The target was an M15 family metallopeptidase from an unclassified Mesorhizobium, possibly just one domain of it.

Target sequence: MRQAIQRIAFCALLSAAGMFPVFAADLPAGFVRLADVDRTIRQDIRYARTDNFLRRKAAGYDAPVCILTVRAAEALSGVQKAIAAEGLTLVVFDCYRPARAVSDMGEWTGEGGPPDPQWYPAVKRKDLIAKGYIGELSTHSRGSTVDVAIARADRNTARNRPAVYQMPTRSISAPASTVSTR

Starting minibinder: MNVKDLSPKQQKKYKKISKIVKKALDKFIEDSDDDNLTFTLEFLGPVDDDDIYLFRITFEPIKK

Predicted structure:
């Protein structure tokens, strides 16, 4: 039973991860829409709109909806409830990212062009991957990575401010790393 | 951007907010009694001003 369960789960995860667009009517097993778990979390899925570093919709973002694994969505709801007591709220900017969106971003950098004053003011488009702004692969395609802002609940900050979404800062080694996969 | 590139005032705000988030994530994992889940919390930088901080949270299974 244990090995059969592991094989089934492994195959399902591989067949599902990154292979469906944002807004598939029937989500793969183990995936949910965040709004169905906690609709109090604000969503601003910028890759489904034009206010992003591409200045257009990314391939595979058919709707501005956050999709996550069940466990990630439940954990994020727990964070939302905890920070709500502090007058704070989450604003999600990206969740599940289709693999074709990652490819689209890579191809887009290959088209070249000058720095963008708003999104990458010091970096030529062709250099965004080499300088770490854009990865060739993304953990977002597994549905368990989320990009969030933590904002005051009494403010409408997510729509009125430019975002430096793909900053050169890759990782913050934090006490949380003591509970990571190490 | 690294946390060390922030002003001292911004670093204090980051530490306060990150503690609240980490505490909530730790409690979720503890309450779920799930030995197979962990997370990482990455700081991605301020979003336009000092009141908003961007993070990346990744939930991963612990390898067997």
């Amino acid at each position: 039973m244990r090995q059969a369960i592991q094989r089934i789960a492994f195959c399902a995860l591989l067949s599902a991860a990154g292979m469906f667009p944002v807004f598939a009517a029937d989500l793969p097993a183990g995936f949910v829409r965040l709004a169905d778990v906690d609709r109090t979390i604000r969503q601003d899925i910028r890759y489904a709109r034009t206010d992003n570093f591409l200045r257009r919709k990314a391939a595979g973002y058919d709707a501005p909806v956050c999709i996550l694994t069940v466990r990630a969505a439940e954990a994020l709801s727990g964070v939302q409830k905890a920070i709500a007591a502090e007058g704070l709220t989450l604003v999600v900017f990206d969740c599940y990212r289709p693999a074709r969106a990652v490819s689209d971003m890579g191809e887009w950098t290959g088209e070249g062009g000058p720095p963008d004053p708003q999104w990458y003011p010091a970096v030529k488009r062709k250099d965004l991957i080499a300088k770490g702004y854009i990865g060739e692969l993304s953990t977002h395609s597994r549905g368990s990575t989320v990009d969030v802002a933590i904002a005051r609940a009494d403010r409408n900050t997510a729509r009125n401010r430019p975002a430096v979404y793909q900053m050169p800062t890759r990782s913050i080694s934090a006490p949380a790393s003591t509970v990571s996969t190490r | 951007m690294n946390v060390k590139d922030l002003s001292p005032k911004q670093q204090k705000k980051y530490k306060k907010i990150s503690k609240i988030v980490k505490k909530a994530l730790d409690k979720f994992i503890e309450d779920s009694d799930d030995d197979n889940l962990t997370f990482t919390l990455e700081f991605l930088g301020p979003v336009d001003d000092d009141d908003i901080y961007l993070f990346r949270i990744t939930f991963e299974p612990i390898k067997k």

Every structure and effect described here was computed, and none was measured.

Round 1 paired T38I with L54K, and predicted binding was unchanged. The binder's Leu54 had rested against target Phe93, Val148 and Tyr165, whereas lysine kept only Phe93. Ile38 lost threonine's faint contact with target Thr181. The starting sequence remained the working design.

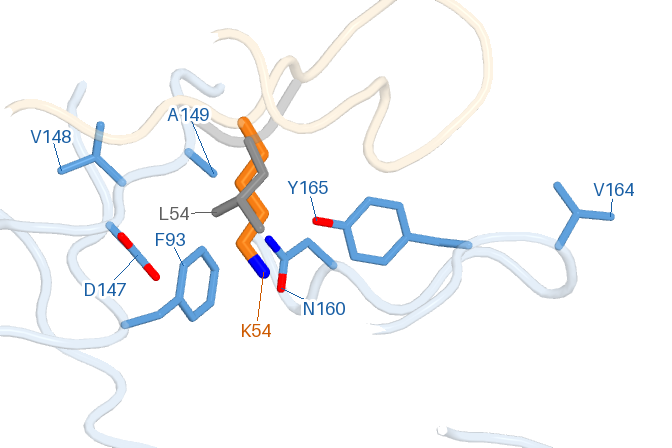
L54K is shown near target Phe93, Val148 and Tyr165, with the old side chain gray, the new one orange and target residues blue. Dashes in these pictures mark polar contacts in a single prediction; the text follows the consensus of the predictions, so the two can differ.

In round 2, F28H, T38I and L54F were predicted to be harmless, and were not kept. The binder's His28 lay against target Glu74 and Ala75, as phenylalanine had. With the binder repositioned, Phe54 retained target Phe93 but traded Val148 and Tyr165 for Ala149 and Pro162. Ile38 again made no lasting contact.

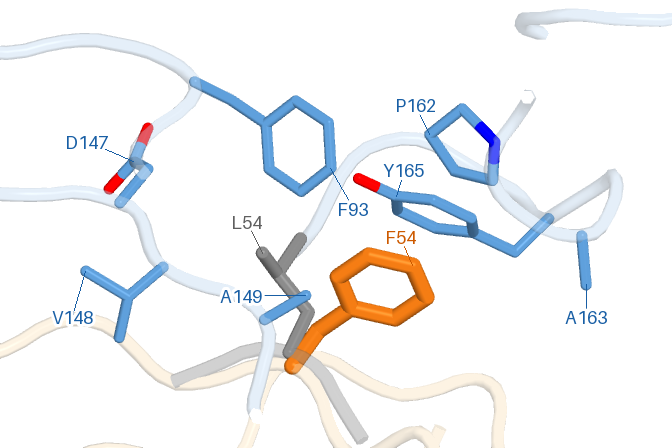
L54F is shown with target Phe93, Ala149 and Pro162.

M1I and E42D, in round 3, left predicted binding where it was. The binder's first residue lost target Met167, and the shorter acid at 42 no longer grazed target Arg170. The binder shifted and its Leu54 picked up target Ala149, but the working design stood.

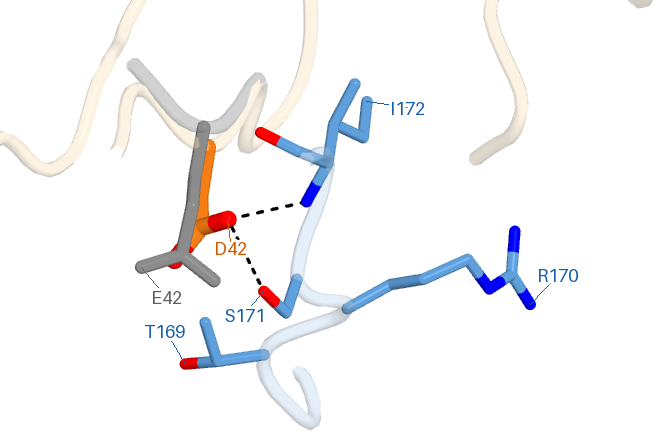
E42D is shown beside target Thr169, Arg170 and Ser171.

Round 4 brought Y14P, L41M and I62V, and the variant was predicted to bind no better or worse. Of the original binder residues, only Ile62 had even brushed the target, at Arg182, and no replacement made a stable contact. Leu54 again reached target Ala149 as the binder moved. The mutations were dropped, though it was notable that a helix tolerated proline.

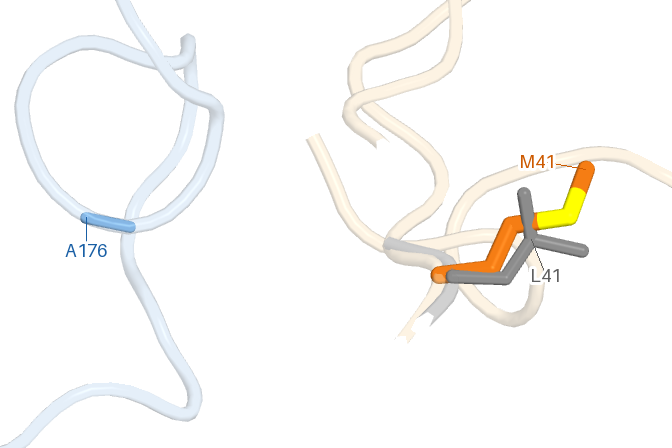
L41M is shown near target Ala176.

V21M and I52Y followed in round 5, with no change in predicted binding. The binder's Met21 kept target Ile150 but lost Val79, while Tyr52 extended beyond target Ala151 to Ile150 and Arg152. Meanwhile, target Ile150 lost its backbone hydrogen bond with binder Tyr53 and its contact with binder Phe55. Gains and losses may have cancelled, and neither mutation was retained.

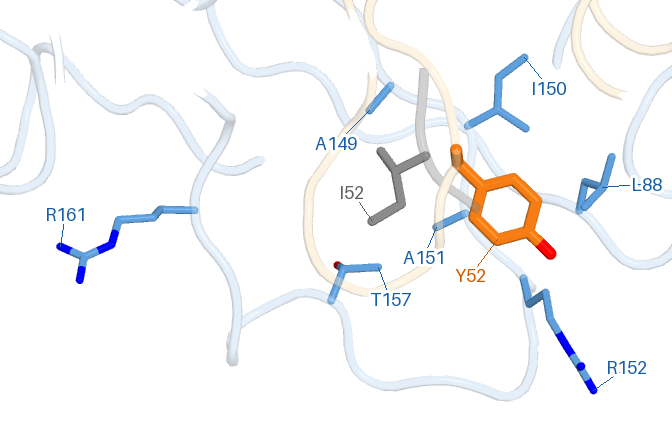
I52Y is shown with target Ile150, Ala151 and Arg152.

Round 6 combined I52T and L54Y, which improved predicted binding. The binder settled differently, with Thr52 still against target Ala151 and Tyr54 meeting target Phe93, Ala149 and Pro162 instead of leucine's Phe93, Val148 and Tyr165. An aromatic ring suits such a nonpolar patch, yet Phe54 had reached the same residues without benefit. The tyrosine hydroxyl or the smaller, more polar Thr52 may have mattered, but the contacts did not say which. Both entered the working design.

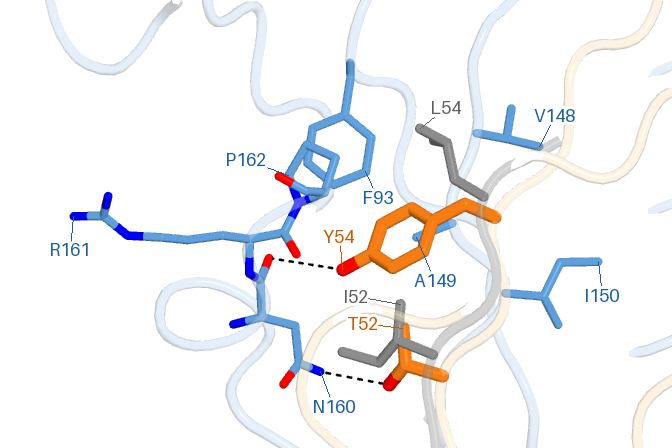
L54Y and I52T are shown with target Phe93, Ala149, Ile150 and Pro162.

With L37K, R56I and F59M in round 7, predicted binding held level. The binder's Arg56 had formed a salt bridge with target Asp147 and leaned on His140 and Thr145, while isoleucine only skimmed the area. Arginine had also sat near the like-charged target Arg97, which perhaps offset its value. Met59 kept the backbone pairing with target Ser144 and the Ala72 contact, exchanging Ala75 for Arg71, which Lys37 no longer brushed. In the shifted complex, binder Phe39 replaced Leu25 against target Ala75. The set was discarded.

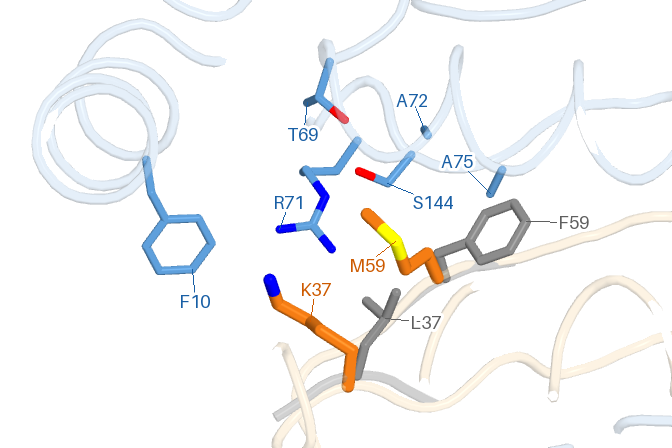
F59M and L37K are shown with target Arg71, Ala72, Ala75 and Ser144.

Round 8 introduced K22Q and F39S, giving a poorer predicted binder that was set aside. Binder position 22 had no stable contact before or after, and Phe39 had only grazed target Thr178 and Val179, which serine did not reach. The binder moved, and its Leu25 left target Ala75. Phe39 may have supported the binder's own hydrophobic core, although the mutations were not tested separately.

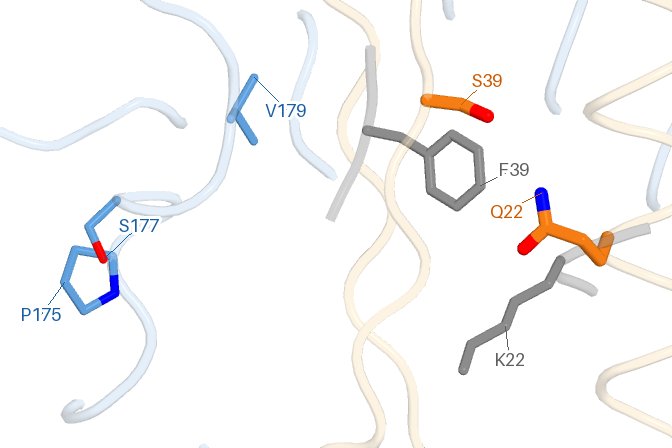
F39S and K22Q are shown near target Pro175, Ser177 and Val179.

The round 9 mutations, N2R and F59T, were predicted to be harmless. The binder's Arg2 merely skirted target Ile172 to Ala174. Thr59 preserved the backbone pairing with target Ser144 and still met Ala72, but lost Ala75, as did binder Leu25. Binder Phe39 filled in there, while Ile29 and Leu37 reached target Thr181 and Arg71 respectively, possibly compensating for the missing ring. The working design stayed the same.

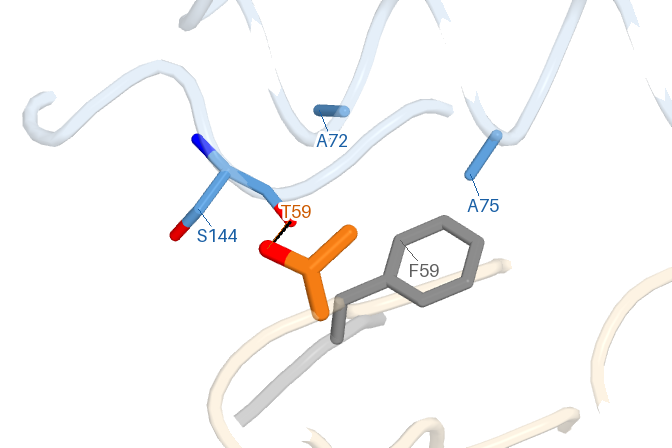
F59T is shown with target Ala72, Ala75 and Ser144.

Round 10 tested D33M with L41N, and the variant was predicted to bind more weakly. Binder position 33 stayed clear of the target, and Asn41 lost leucine's light touch on target Ala176 and Ser177. The binder shifted, bringing its Thr58 against target Thr145. These small changes explained little. Since methionine had been tolerated at 41, that strand position may need a hydrophobic side chain. Neither mutation was kept.

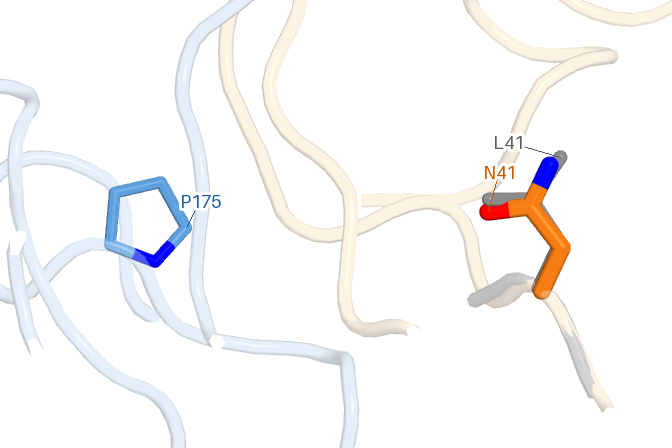
L41N is shown near target Pro175.

Predicted binding was unchanged by D33G and K64Q in round 11. Both binder positions lay in loops without lasting target contacts, before or after, although the binder moved. This pair was also left behind.

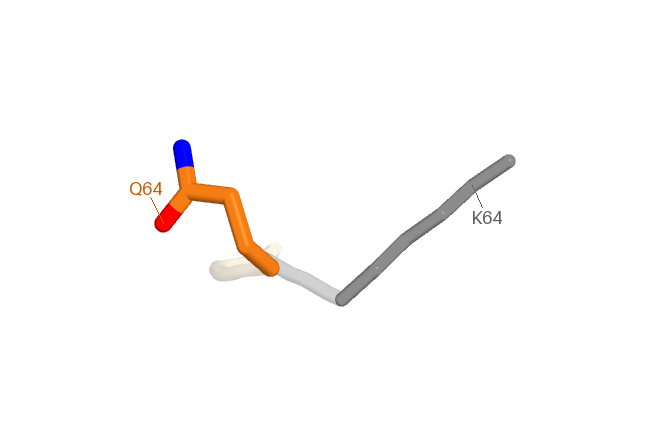
K64Q is shown with no target residue close enough to be drawn.

In round 12, E30L, F39H and F43L were together predicted to be harmful, and were dropped. The binder shifted and lost a backbone hydrogen bond between its Glu30 and target Arg182, along with the slight contacts of Phe39 with target Thr178 and Val179 and of Phe43 with target Ala174. A more polar residue at 39 had again accompanied a decline, consistent with a structural role, though any of these mutations could have contributed.

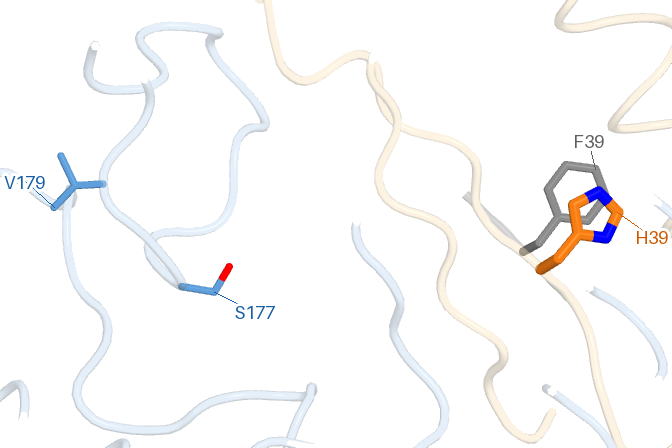
F39H is shown near target Ser177 and Val179.

Round 13 tried F55M and E60I, for an equally good predicted binder that was not adopted. Despite some repositioning, the binder's Met55 preserved phenylalanine's backbone hydrogen bond with target Val148 and its contact with Ile150, suggesting that a flexible hydrophobic chain could stand in for the ring. Ile60 gave up only a marginal contact with target Arg142.

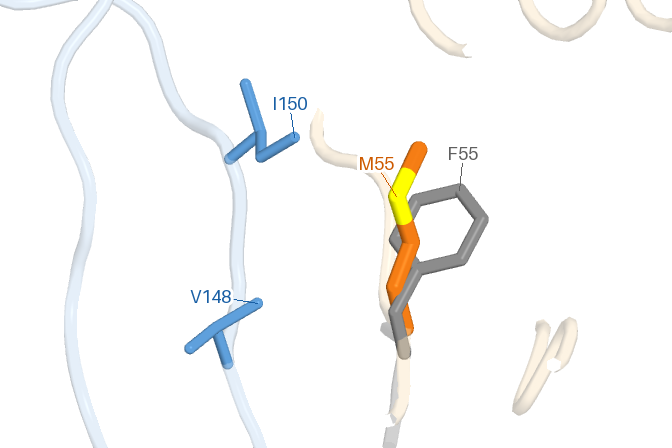
F55M is shown with target Val148 and Ile150.

D26P and F28M came in round 14, and predicted binding was sharply reduced. The binder's Phe28 had covered target Arg71, Glu74 and Ala75, while methionine, in a displaced binder, exchanged Arg71 for Gly78. Position 26 made no stable contact either way, but proline lacks the backbone amide hydrogen that a helix needs. Although tolerated at 14, it may have distorted this stretch beside the target-facing Leu25. Losing the ring could also have mattered. Both mutations were discarded.

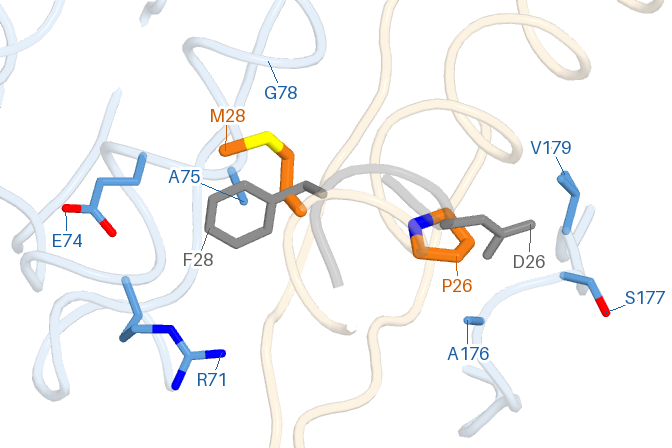
F28M and D26P are shown with target Arg71, Glu74, Ala75 and Gly78.

Round 15 combined F28Y, V47E and F55Y, and the result was predicted to bind more tightly. The binder's Tyr28 kept phenylalanine's contacts with target Arg71, Glu74 and Ala75 and added a hydrogen bond to Glu74, which neither histidine nor methionine had made. Tyr55 reproduced the old contacts with target Val148 and Ile150. Glu47 only skimmed target Arg161 to Ala163, where valine had rested on Ala163, and binder Ser32 lost its hydrogen bond to target Arg71. Tyr28's new bond was a plausible source of the gain, though it was never isolated. All three were kept.

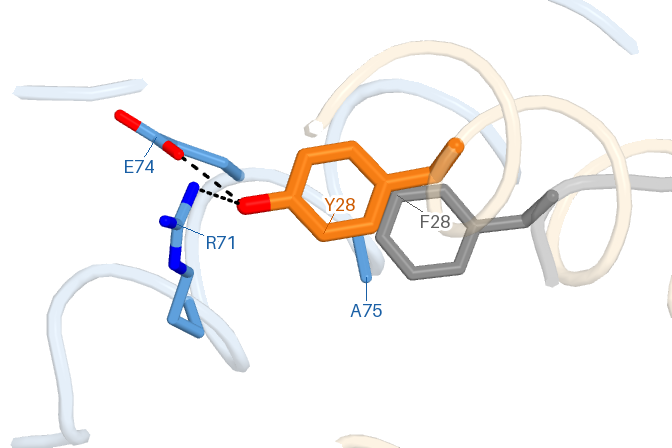
F28Y is shown with target Arg71, Glu74 and Ala75.

The best design overall carried F28Y, V47E, I52T, L54Y and F55Y. It was predicted to bind far better than the starting sequence, with a confidently modelled interface.

Final sequence: MNVKDLSPKQQKKYKKISKIVKKALDKYIEDSDDDNLTFTLEFLGPEDDDDTYYYRITFEPIKK

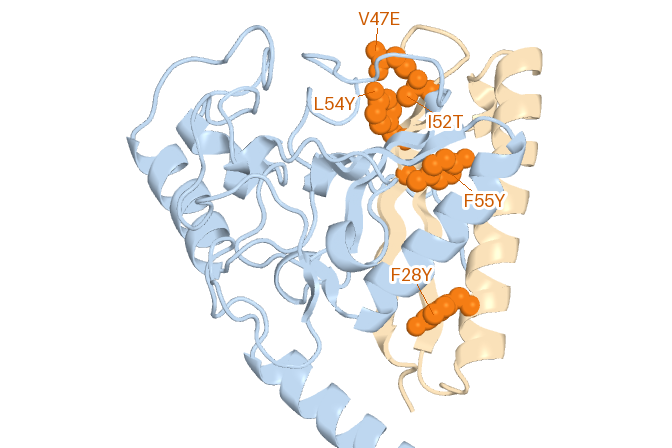
The whole final complex is shown with the target pale blue, the binder pale orange and the side chains that differ from the start as orange spheres.

The predictions favored a binder whose Tyr53, Tyr55, Ile57 and Phe59 paired through the backbone with target Ile150, Val148, Val146 and Ser144, respectively. Side chains at 55, 56 and 59 were fairly forgiving. Alongside this strand, hydrophobic binder residues at 17, 20, 21, 24 and 25 covered the target surface around Val79, Ile83 and Ile150. In the final model, binder residues 1, 41 and 43 also made backbone bonds with target Ser177 and Val179, and salt bridges joined binder Lys16, Asp34, Asp49/Asp51 and Arg56 to target Glu86, Arg71, Arg155 and Asp147, respectively.

The favored additions, each made in combination, included tyrosine at binder position 54 over target Phe93 and Pro162, accompanied by threonine at 52, and tyrosine at 28, offering both a ring and a hydrogen bond to target Glu74. The predictions argued, with the same caveat, against polar replacements at binder positions 39 and 41, and most strongly against proline at 26 together with loss of the ring at 28.